Student: How does a nanobody grip a surface where greasy valine and methionine side chains lie among charged groups? It has to cover the former without leaving the latter short of water or partners. Our target is the ThiamineS protein from Methanobacterium.

Target sequence: MKINVKVGNNEDTVTISGEKTIKDLLESMEIAAETVVVKKNDYIVIDEEILEDGDSIEVIQVIYGG

Starting nanobody: ELQLVESGGGLVQAGGSLTVSCAASGDTQSIFRMGWSRQAPGKERELVAEIHVLGGINYADTVKGRFTISRDNAKNTLYLQMNSLKPEDTAMYYCAAATDVTPPGRFDHWGQGTQVTVSG

Predicted structure:
Amino acid sequence: MKINVKVGNNEDTVTISGEKTIKDLLESMEIAAETVVVKKNDYIVIDEEILEDGDSIEVIQVIYGG
Amino acid sequence: ELQLVESGGGLVQAGGSLTVSCAASGDTQSIFRMGWSRQAPGKERELVAEIHVLGGINYADTVKGRFTISRDNAKNTLYLQMNSLKPEDTAMYYCAAATDVTPPGRFDHWGQGTQVTVSG
Repeated sequence: MKINVKVGNNEDTVTISGEKTIKDLLESMEIAAETVVVKKNDYIVIDEEILEDGDSIEVIQVIYGG
Repeated sequence: ELQLVESGGGLVQAGGSLTVSCAASGDTQSIFRMGWSRQAPGKERELVAEIHVLGGINYADTVKGRFTISRDNAKNTLYLQMNSLKPEDTAMYYCAAATDVTPPGRFDHWGQGTQVTVSG
């Protein structure tokens, strides 16, 4: 399957075989789950969410403060 | 079918520089990660550097500050710029790729290798 992934200013299509989760994706990119918010198709999701063909994934860095 | 072809290896004096290249052809749209590994005679193959499609880069501690990995997406070409070369860098350098979401350092396609020999 193919998904679109955006991290900061970087965006690309990623090919995935088998069942994988948001956690698998974050680990492959060496991103700590506690440092980001992930949107799947514009909805905030948890890292156990399963990736589906055609998903649009956006990884947003969490910044504390005002 | 994904194919990887390395080039640019050769003989260089210690302290010198060399750029090796890897041309990817075939099913290049599935590439998630590319990297360079090396194997010296009598040693295990070791990861040198890697880059994934969303911009993450890793280097082995032994090459940090001396080697630079880069990728030309338009030409599907991976580069390794090697500066301040040492005799210890002498090895066969392999281009590698992962065509799936894999842990760092995990590859499923490999090139034939290009020899880099550092004298001095």

Tutor: Every structure here is computed, and each verdict on binding comes from assessing a predicted interface, with nothing measured. Numbering runs sequentially along each chain, without an antibody scheme.

The site spans target strands carrying Val5, Val7 and Val14, a helix carrying Ser28 and Met29, and loops carrying Lys20 and Glu30. Each mutant is built on and compared with the best design so far, the parent sequence.

Student: What does Phe32Tyr/Val53Tyr do, in the binder's CDR1 and CDR2 loops?

Tutor: It is predicted to impair binding. Binder Phe32 rests against target Val14 and Ser28, and binder Val53 against target Asp12. Both changes add a hydroxyl, and one adds considerable bulk, but the mutant cannot be placed reliably and neither can be blamed alone.

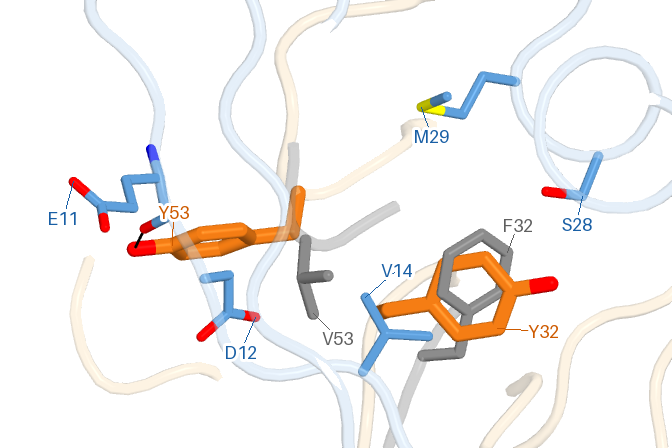
Phe32Tyr/Val53Tyr near target Asp12, Val14 and Ser28, with old side chains gray, new ones orange and target residues blue. Here and below, any dashes link polar atoms that lie close in one sampled model; only those that persist from model to model count as bonds in the text.

Student: And Leu54Arg/Asp100Asn?

Tutor: The modelled interaction gets weaker. Binder Leu54 touches target residues including Val5 and Met29, while Asp100, in CDR3, forms a salt bridge with target Lys20. The new arrangement is uncertain, but putting charge on a greasy patch and removing it from an ion pair could both be costly.

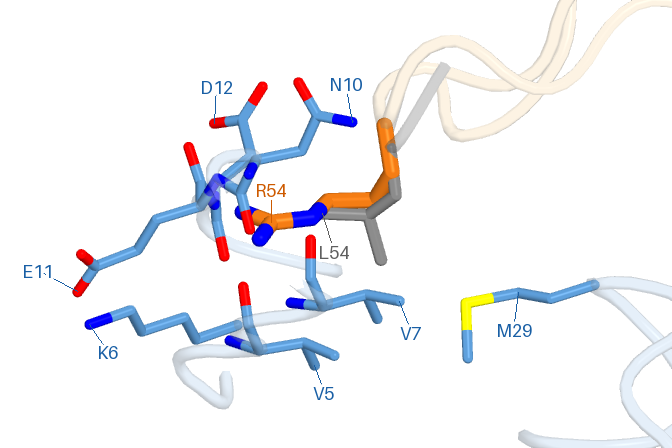
Leu54Arg, overlaid on the parent's pose, near target Val5, Asn10 and Met29.

Student: What about Ser30Thr/Pro104Asn?

Tutor: This mutant is predicted to bind worse. Binder Ser30 lies against target Thr15, and binder Pro104 against target Glu30. Losing proline may loosen CDR3, though there is no dependable structure to explain the result.

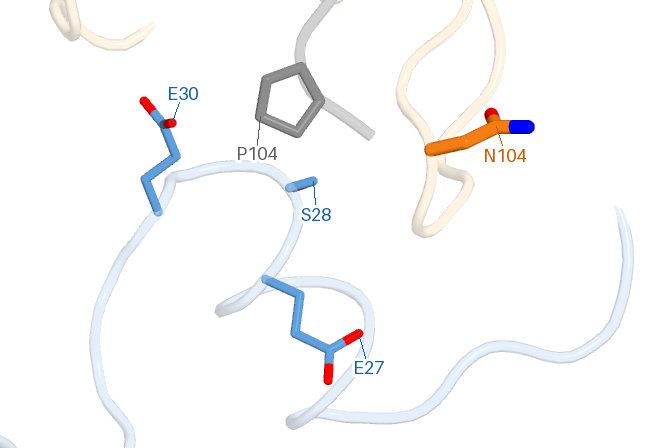
Pro104Asn, overlaid on the parent's pose, beside target Glu27, Ser28 and Glu30.

Student: How does His52Tyr/Asn58Arg fare in CDR2?

Tutor: It is predicted to impair binding. Binder His52 contacts target Met29, and binder Asn58 hydrogen-bonds to target Glu30. Arginine could in principle pair with that glutamate, but no trustworthy placement emerges to support the idea.

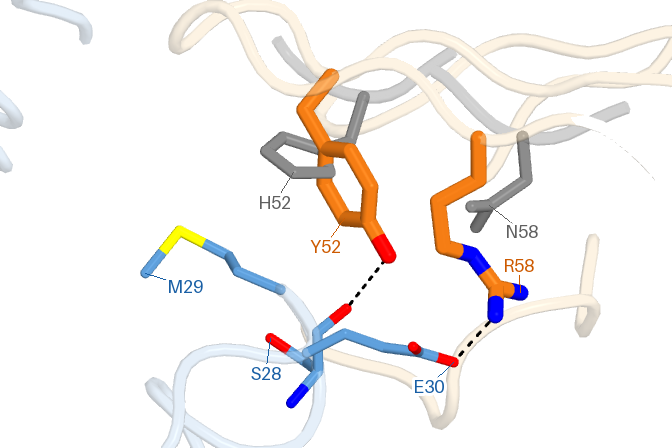
His52Tyr/Asn58Arg beside target Ser28, Met29 and Glu30.

Student: Suppose the only change is Leu54Tyr.

Tutor: Then the modelled interaction gets weaker. The leucine fits between target Val5, Met29 and the stretch from Asn10 to Asp12, with its backbone hydrogen-bonded to Asn10. Where the tyrosine goes is unresolved; perhaps these surroundings accommodate a ring poorly.

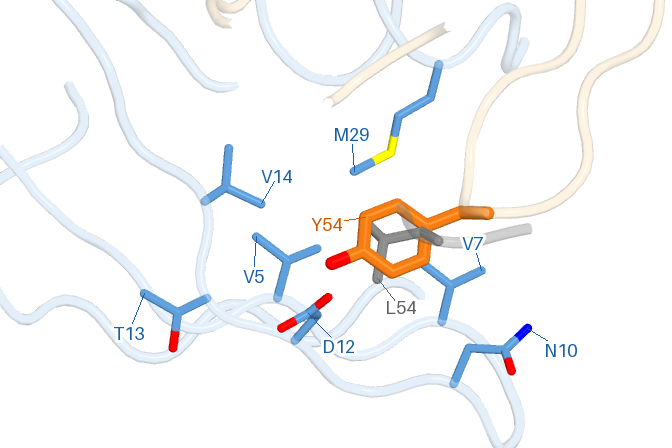
Leu54Tyr among target Val5, Val7, Asn10 and Met29.

Student: And Leu54Trp?

Tutor: That is also predicted to bind worse. Tryptophan is hydrophobic but much larger, and might crowd the spot leucine occupies, although its position is too uncertain to tell. The starting design remains the parent sequence.

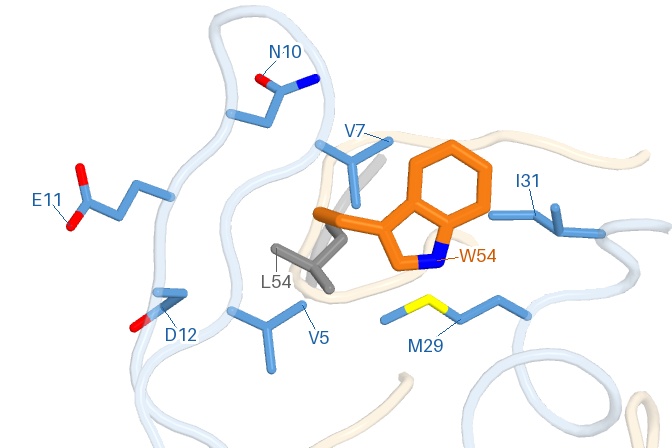
Leu54Trp near target Val5, Val7, Met29 and Ile31.

Student: What happens with His52Leu/Val53Phe?

Tutor: The pair is predicted to improve binding, and both changes enter the parent sequence. Where valine reaches only target Asp12, phenylalanine also reaches Val5, Thr13, Val14 and Met29. Binder Leu52 keeps the contact with target Met29 and adds Glu30, and binder Val101 gains a backbone hydrogen bond to target Lys20.

Hydrogen bonds to target Ser28 and Asn10 are lost. Covering the nonpolar surface between strands and helix plausibly outweighs that, though this mutant cannot separate the two changes.

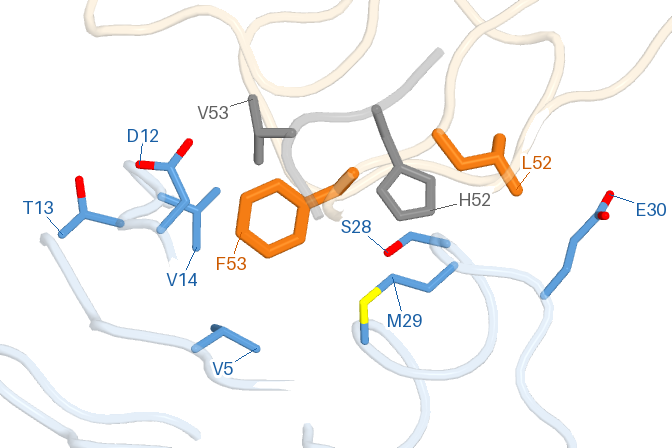
His52Leu/Val53Phe with target Val5, Asp12, Val14, Met29 and Glu30.

Student: What does Leu54Tyr do on this parent sequence?

Tutor: The modelled interaction gets weaker. Tyrosine keeps target Val7, reaches Met29 and restores the backbone bond to Asn10, but gives up leucine's packing against Val5 and Asn10 through Asp12. Binder Val101 also loses packing with target Lys20 and Asp24, so the exchange seems a poor one here.

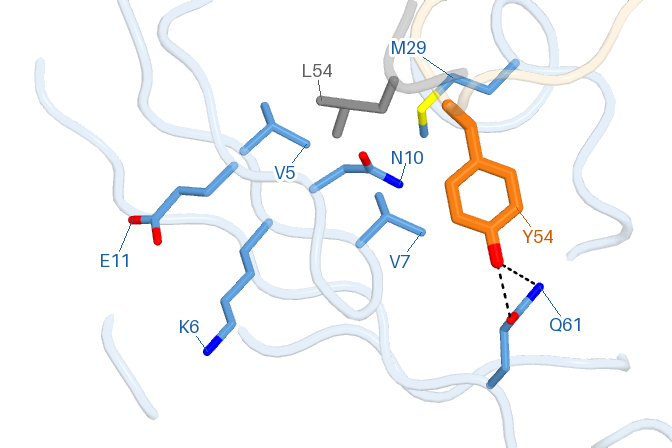
Leu54Tyr beside target Val5, Val7, Asn10 and Met29.

Student: Asp100Glu keeps the charge and adds a methylene. Does that matter?

Tutor: Yes, it is predicted to impair binding. Glutamate still hydrogen-bonds to target Ser17, but its packing shifts from Ile16 and Ser17 to Thr15, and the salt bridge to Lys20 disappears. The extra length apparently moves the charge away from its partner, without enough compensation in this setting.

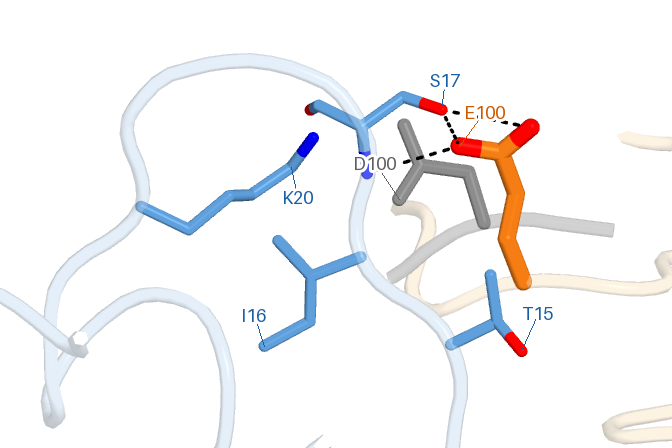
Asp100Glu with target Thr15, Ile16, Ser17 and Lys20.

Student: How about Ser30Glu/Pro104Ser?

Tutor: This one is predicted to bind worse. Binder Ser30 has no stable contact in the parent sequence, whereas glutamate hydrogen-bonds to target Thr15. The new serine bonds to target Glu30 but lacks proline's contact with Ser28, and binder Val101 stops packing against target Lys20. Added hydrogen bonds may gain little when they merely replace bonds to water.

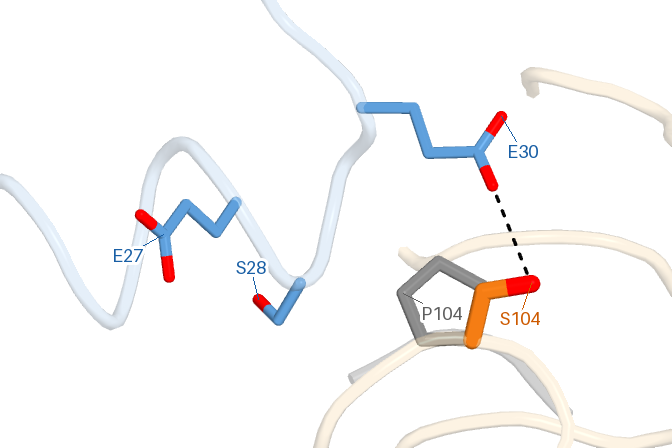
Pro104Ser near target Glu27, Ser28 and Glu30.

Student: What comes of Gly56Tyr in CDR2?

Tutor: A weaker modelled interaction. Glycine has no lasting target contact, and the tyrosine only grazes target Val7 and Met29. So little contact may not repay the loss of glycine's backbone freedom.

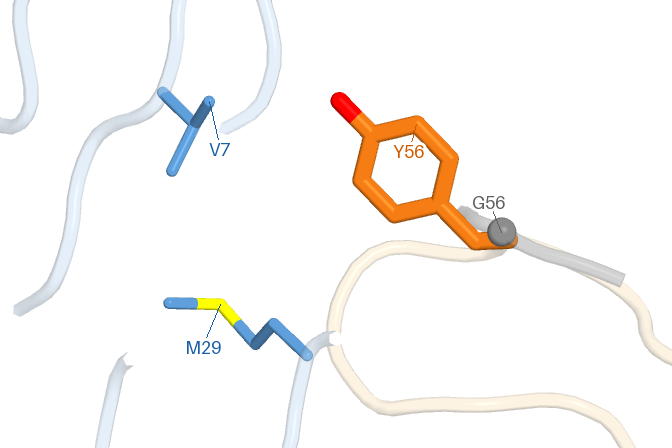
Gly56Tyr with target Val7 and Met29.

Student: And Leu52Asp/Phe53Val/Asp100Glu/Arg106Tyr?

Tutor: It is predicted to bind far worse. Binder Asp52 scarcely reaches target Met29, binder Val53 retains only target Asp12, and binder Glu100 again lacks the bridge to target Lys20. Binder position 106 makes no steady contact either way. Uncovering the hydrophobic patch is a likely cause, but the changes are entangled.

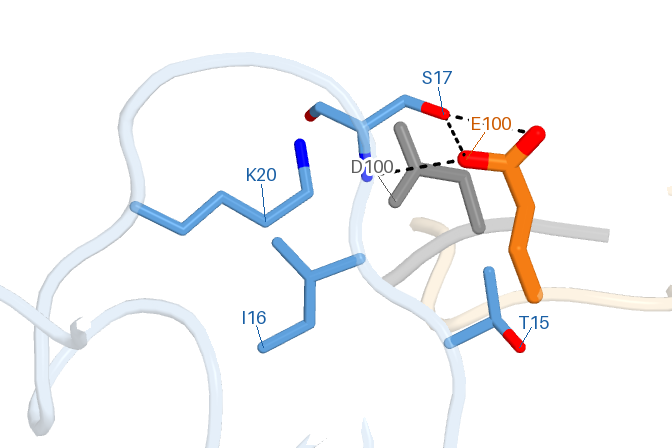
Asp100Glu in this mutant, beside target Thr15, Ser17 and Lys20.

Student: What about Phe53Ile by itself?

Tutor: The modelled interaction gets much weaker, and the nanobody has no convincing placement. Isoleucine is hydrophobic too, so greasiness alone seems insufficient. A short, branched chain probably cannot span target Val5, Val14 and Met29 as the flat ring does.

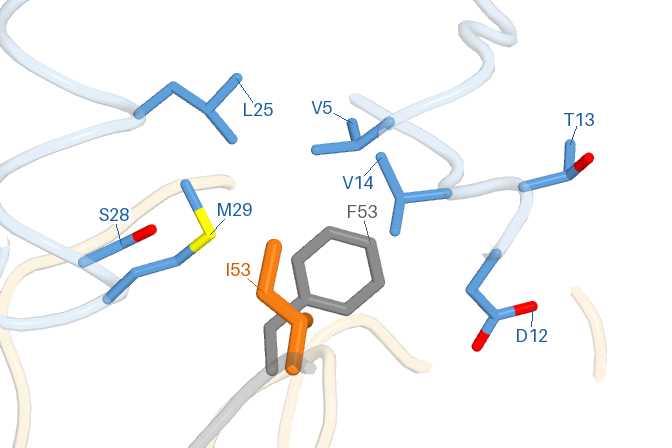
Phe53Ile among target Val5, Asp12, Val14 and Met29.

Student: How does Phe32Tyr/Phe53Ile/Leu54Ala/Val101Ser do?

Tutor: It is predicted to impair binding severely. Nonpolar side chains in all three loops become smaller or more polar, including binder Val101, which sits against target Ile16. The new contacts cannot be established, and since Phe53Ile alone is so damaging, we learn little about the others.

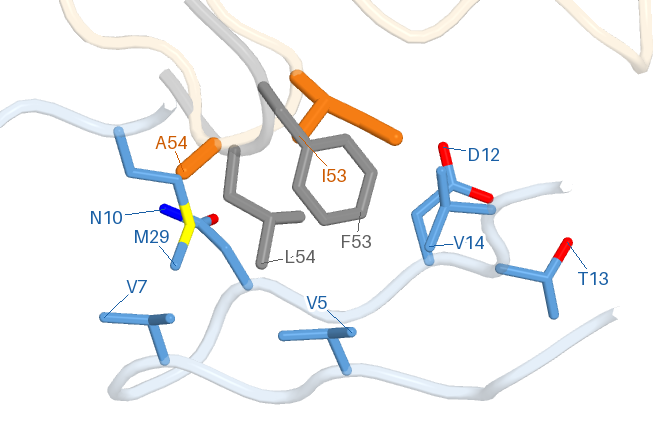
Phe53Ile/Leu54Ala, overlaid on the parent's pose, near target Val5, Val7, Val14 and Met29.

Student: What is the result for Ile31Leu/Leu54Tyr/Gly56Tyr/Asp100Glu?

Tutor: The modelled interaction gets stronger, and all four join the parent sequence. Binder Tyr54 gives up leucine's contacts with target Val5, Glu11 and Asp12, but lies against Val7, Asn10, Met29 and Ile31, hydrogen-bonding to Asn10 and the Met29 backbone. Binder Tyr56 now rests on target Glu30. Binder Glu100 touches target Thr15 and bonds to Ser17, without the salt bridge, while binder position 31 stays out of steady contact.

Elsewhere, binder Ser30 and Arg33 gain hydrogen bonds to the target backbone at Thr13 and Ser28, while binder Asn58 loses its bond to target Glu30.

Three of these changes are predicted to impair binding individually. The tyrosines settle differently here, suggesting that the changes depend on one another, and none can take sole credit.

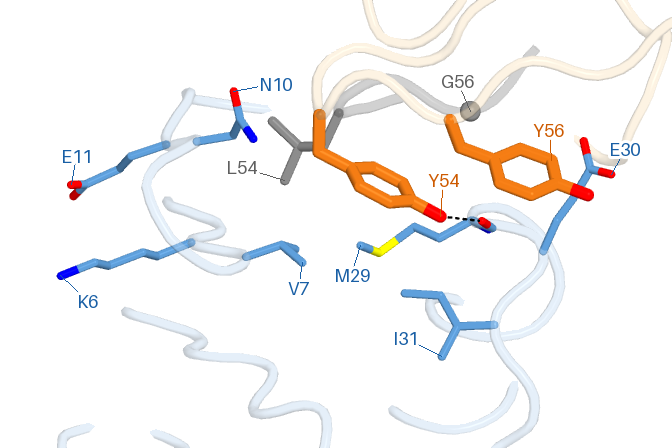
Leu54Tyr/Gly56Tyr with target Val7, Asn10, Met29, Glu30 and Ile31.

Student: What does Phe53Met do from there?

Tutor: It is predicted to bind worse. Methionine keeps target Asp12 and Val14 but misses Val5 and Met29, and binder Thr102 loses a backbone hydrogen bond to target Ser28. A flexible chain appears to cover this patch less well than the ring, so phenylalanine stays.

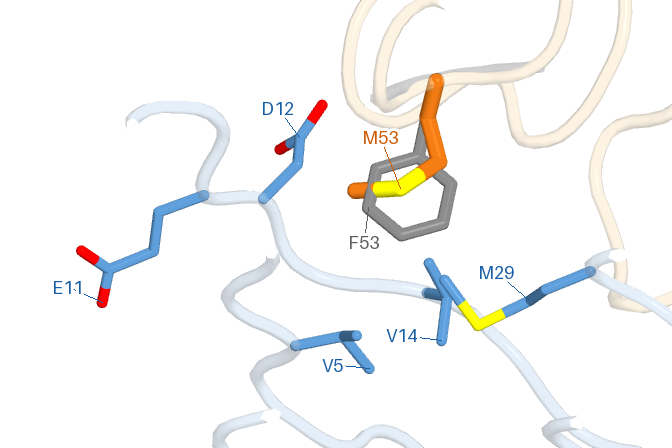
Phe53Met near target Val5, Asp12, Val14 and Met29.

Student: And Glu50Ala in CDR2?

Tutor: That change is predicted to improve binding and is kept. Binder Glu50 sits close to target Glu30, another negative charge, whereas alanine makes no steady contact. Binder Pro104 gains contact with target Glu27, although binder Arg33 loses a salt bridge to target Glu30. Relief of repulsion is the likely explanation.

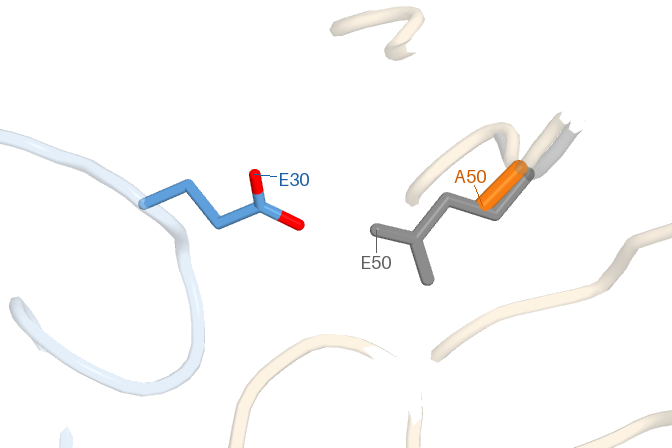
Glu50Ala beside target Glu30.

Student: Which design comes out best overall?

Tutor: The one carrying Ile31Leu/Glu50Ala/His52Leu/Val53Phe/Leu54Tyr/Gly56Tyr/Asp100Glu. It is predicted to bind far better than the start, with a confidently modelled interface.

Final nanobody: ELQLVESGGGLVQAGGSLTVSCAASGDTQSLFRMGWSRQAPGKERELVAAILFYGYINYADTVKGRFTISRDNAKNTLYLQMNSLKPEDTAMYYCAAATEVTPPGRFDHWGQGTQVTVSG

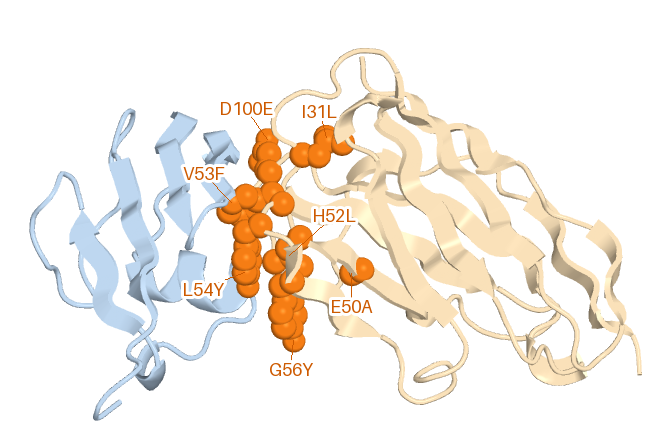
The whole final complex, with the target pale blue, the binder pale orange and side chains that differ from the start as orange spheres.

Student: So what does this target want from a binder?

Tutor: The predictions favor hydrophobic cover between its strands and helix. Binder Phe53 has the clearest support, spanning target Val5, Val14 and Met29, with binder Phe32 and Leu52 also meeting that methionine. In CDR3, nonpolar Val101 lies against target Val14, Ile16 and Leu25 and pairs its backbone with Thr15, while binder Pro104 meets target Glu27 and Glu30. Polar binder residues Ser30, Arg33 and Glu100 supply hydrogen bonds around this core.

Tyrosines at binder positions 54 and 56 and glutamate at 100 are favored only as a group, alongside Leu31. The predictions argue against introducing them singly, against replacing the Phe53 ring with a branched or flexible chain, and against leaving an acid at binder position 50 next to target Glu30.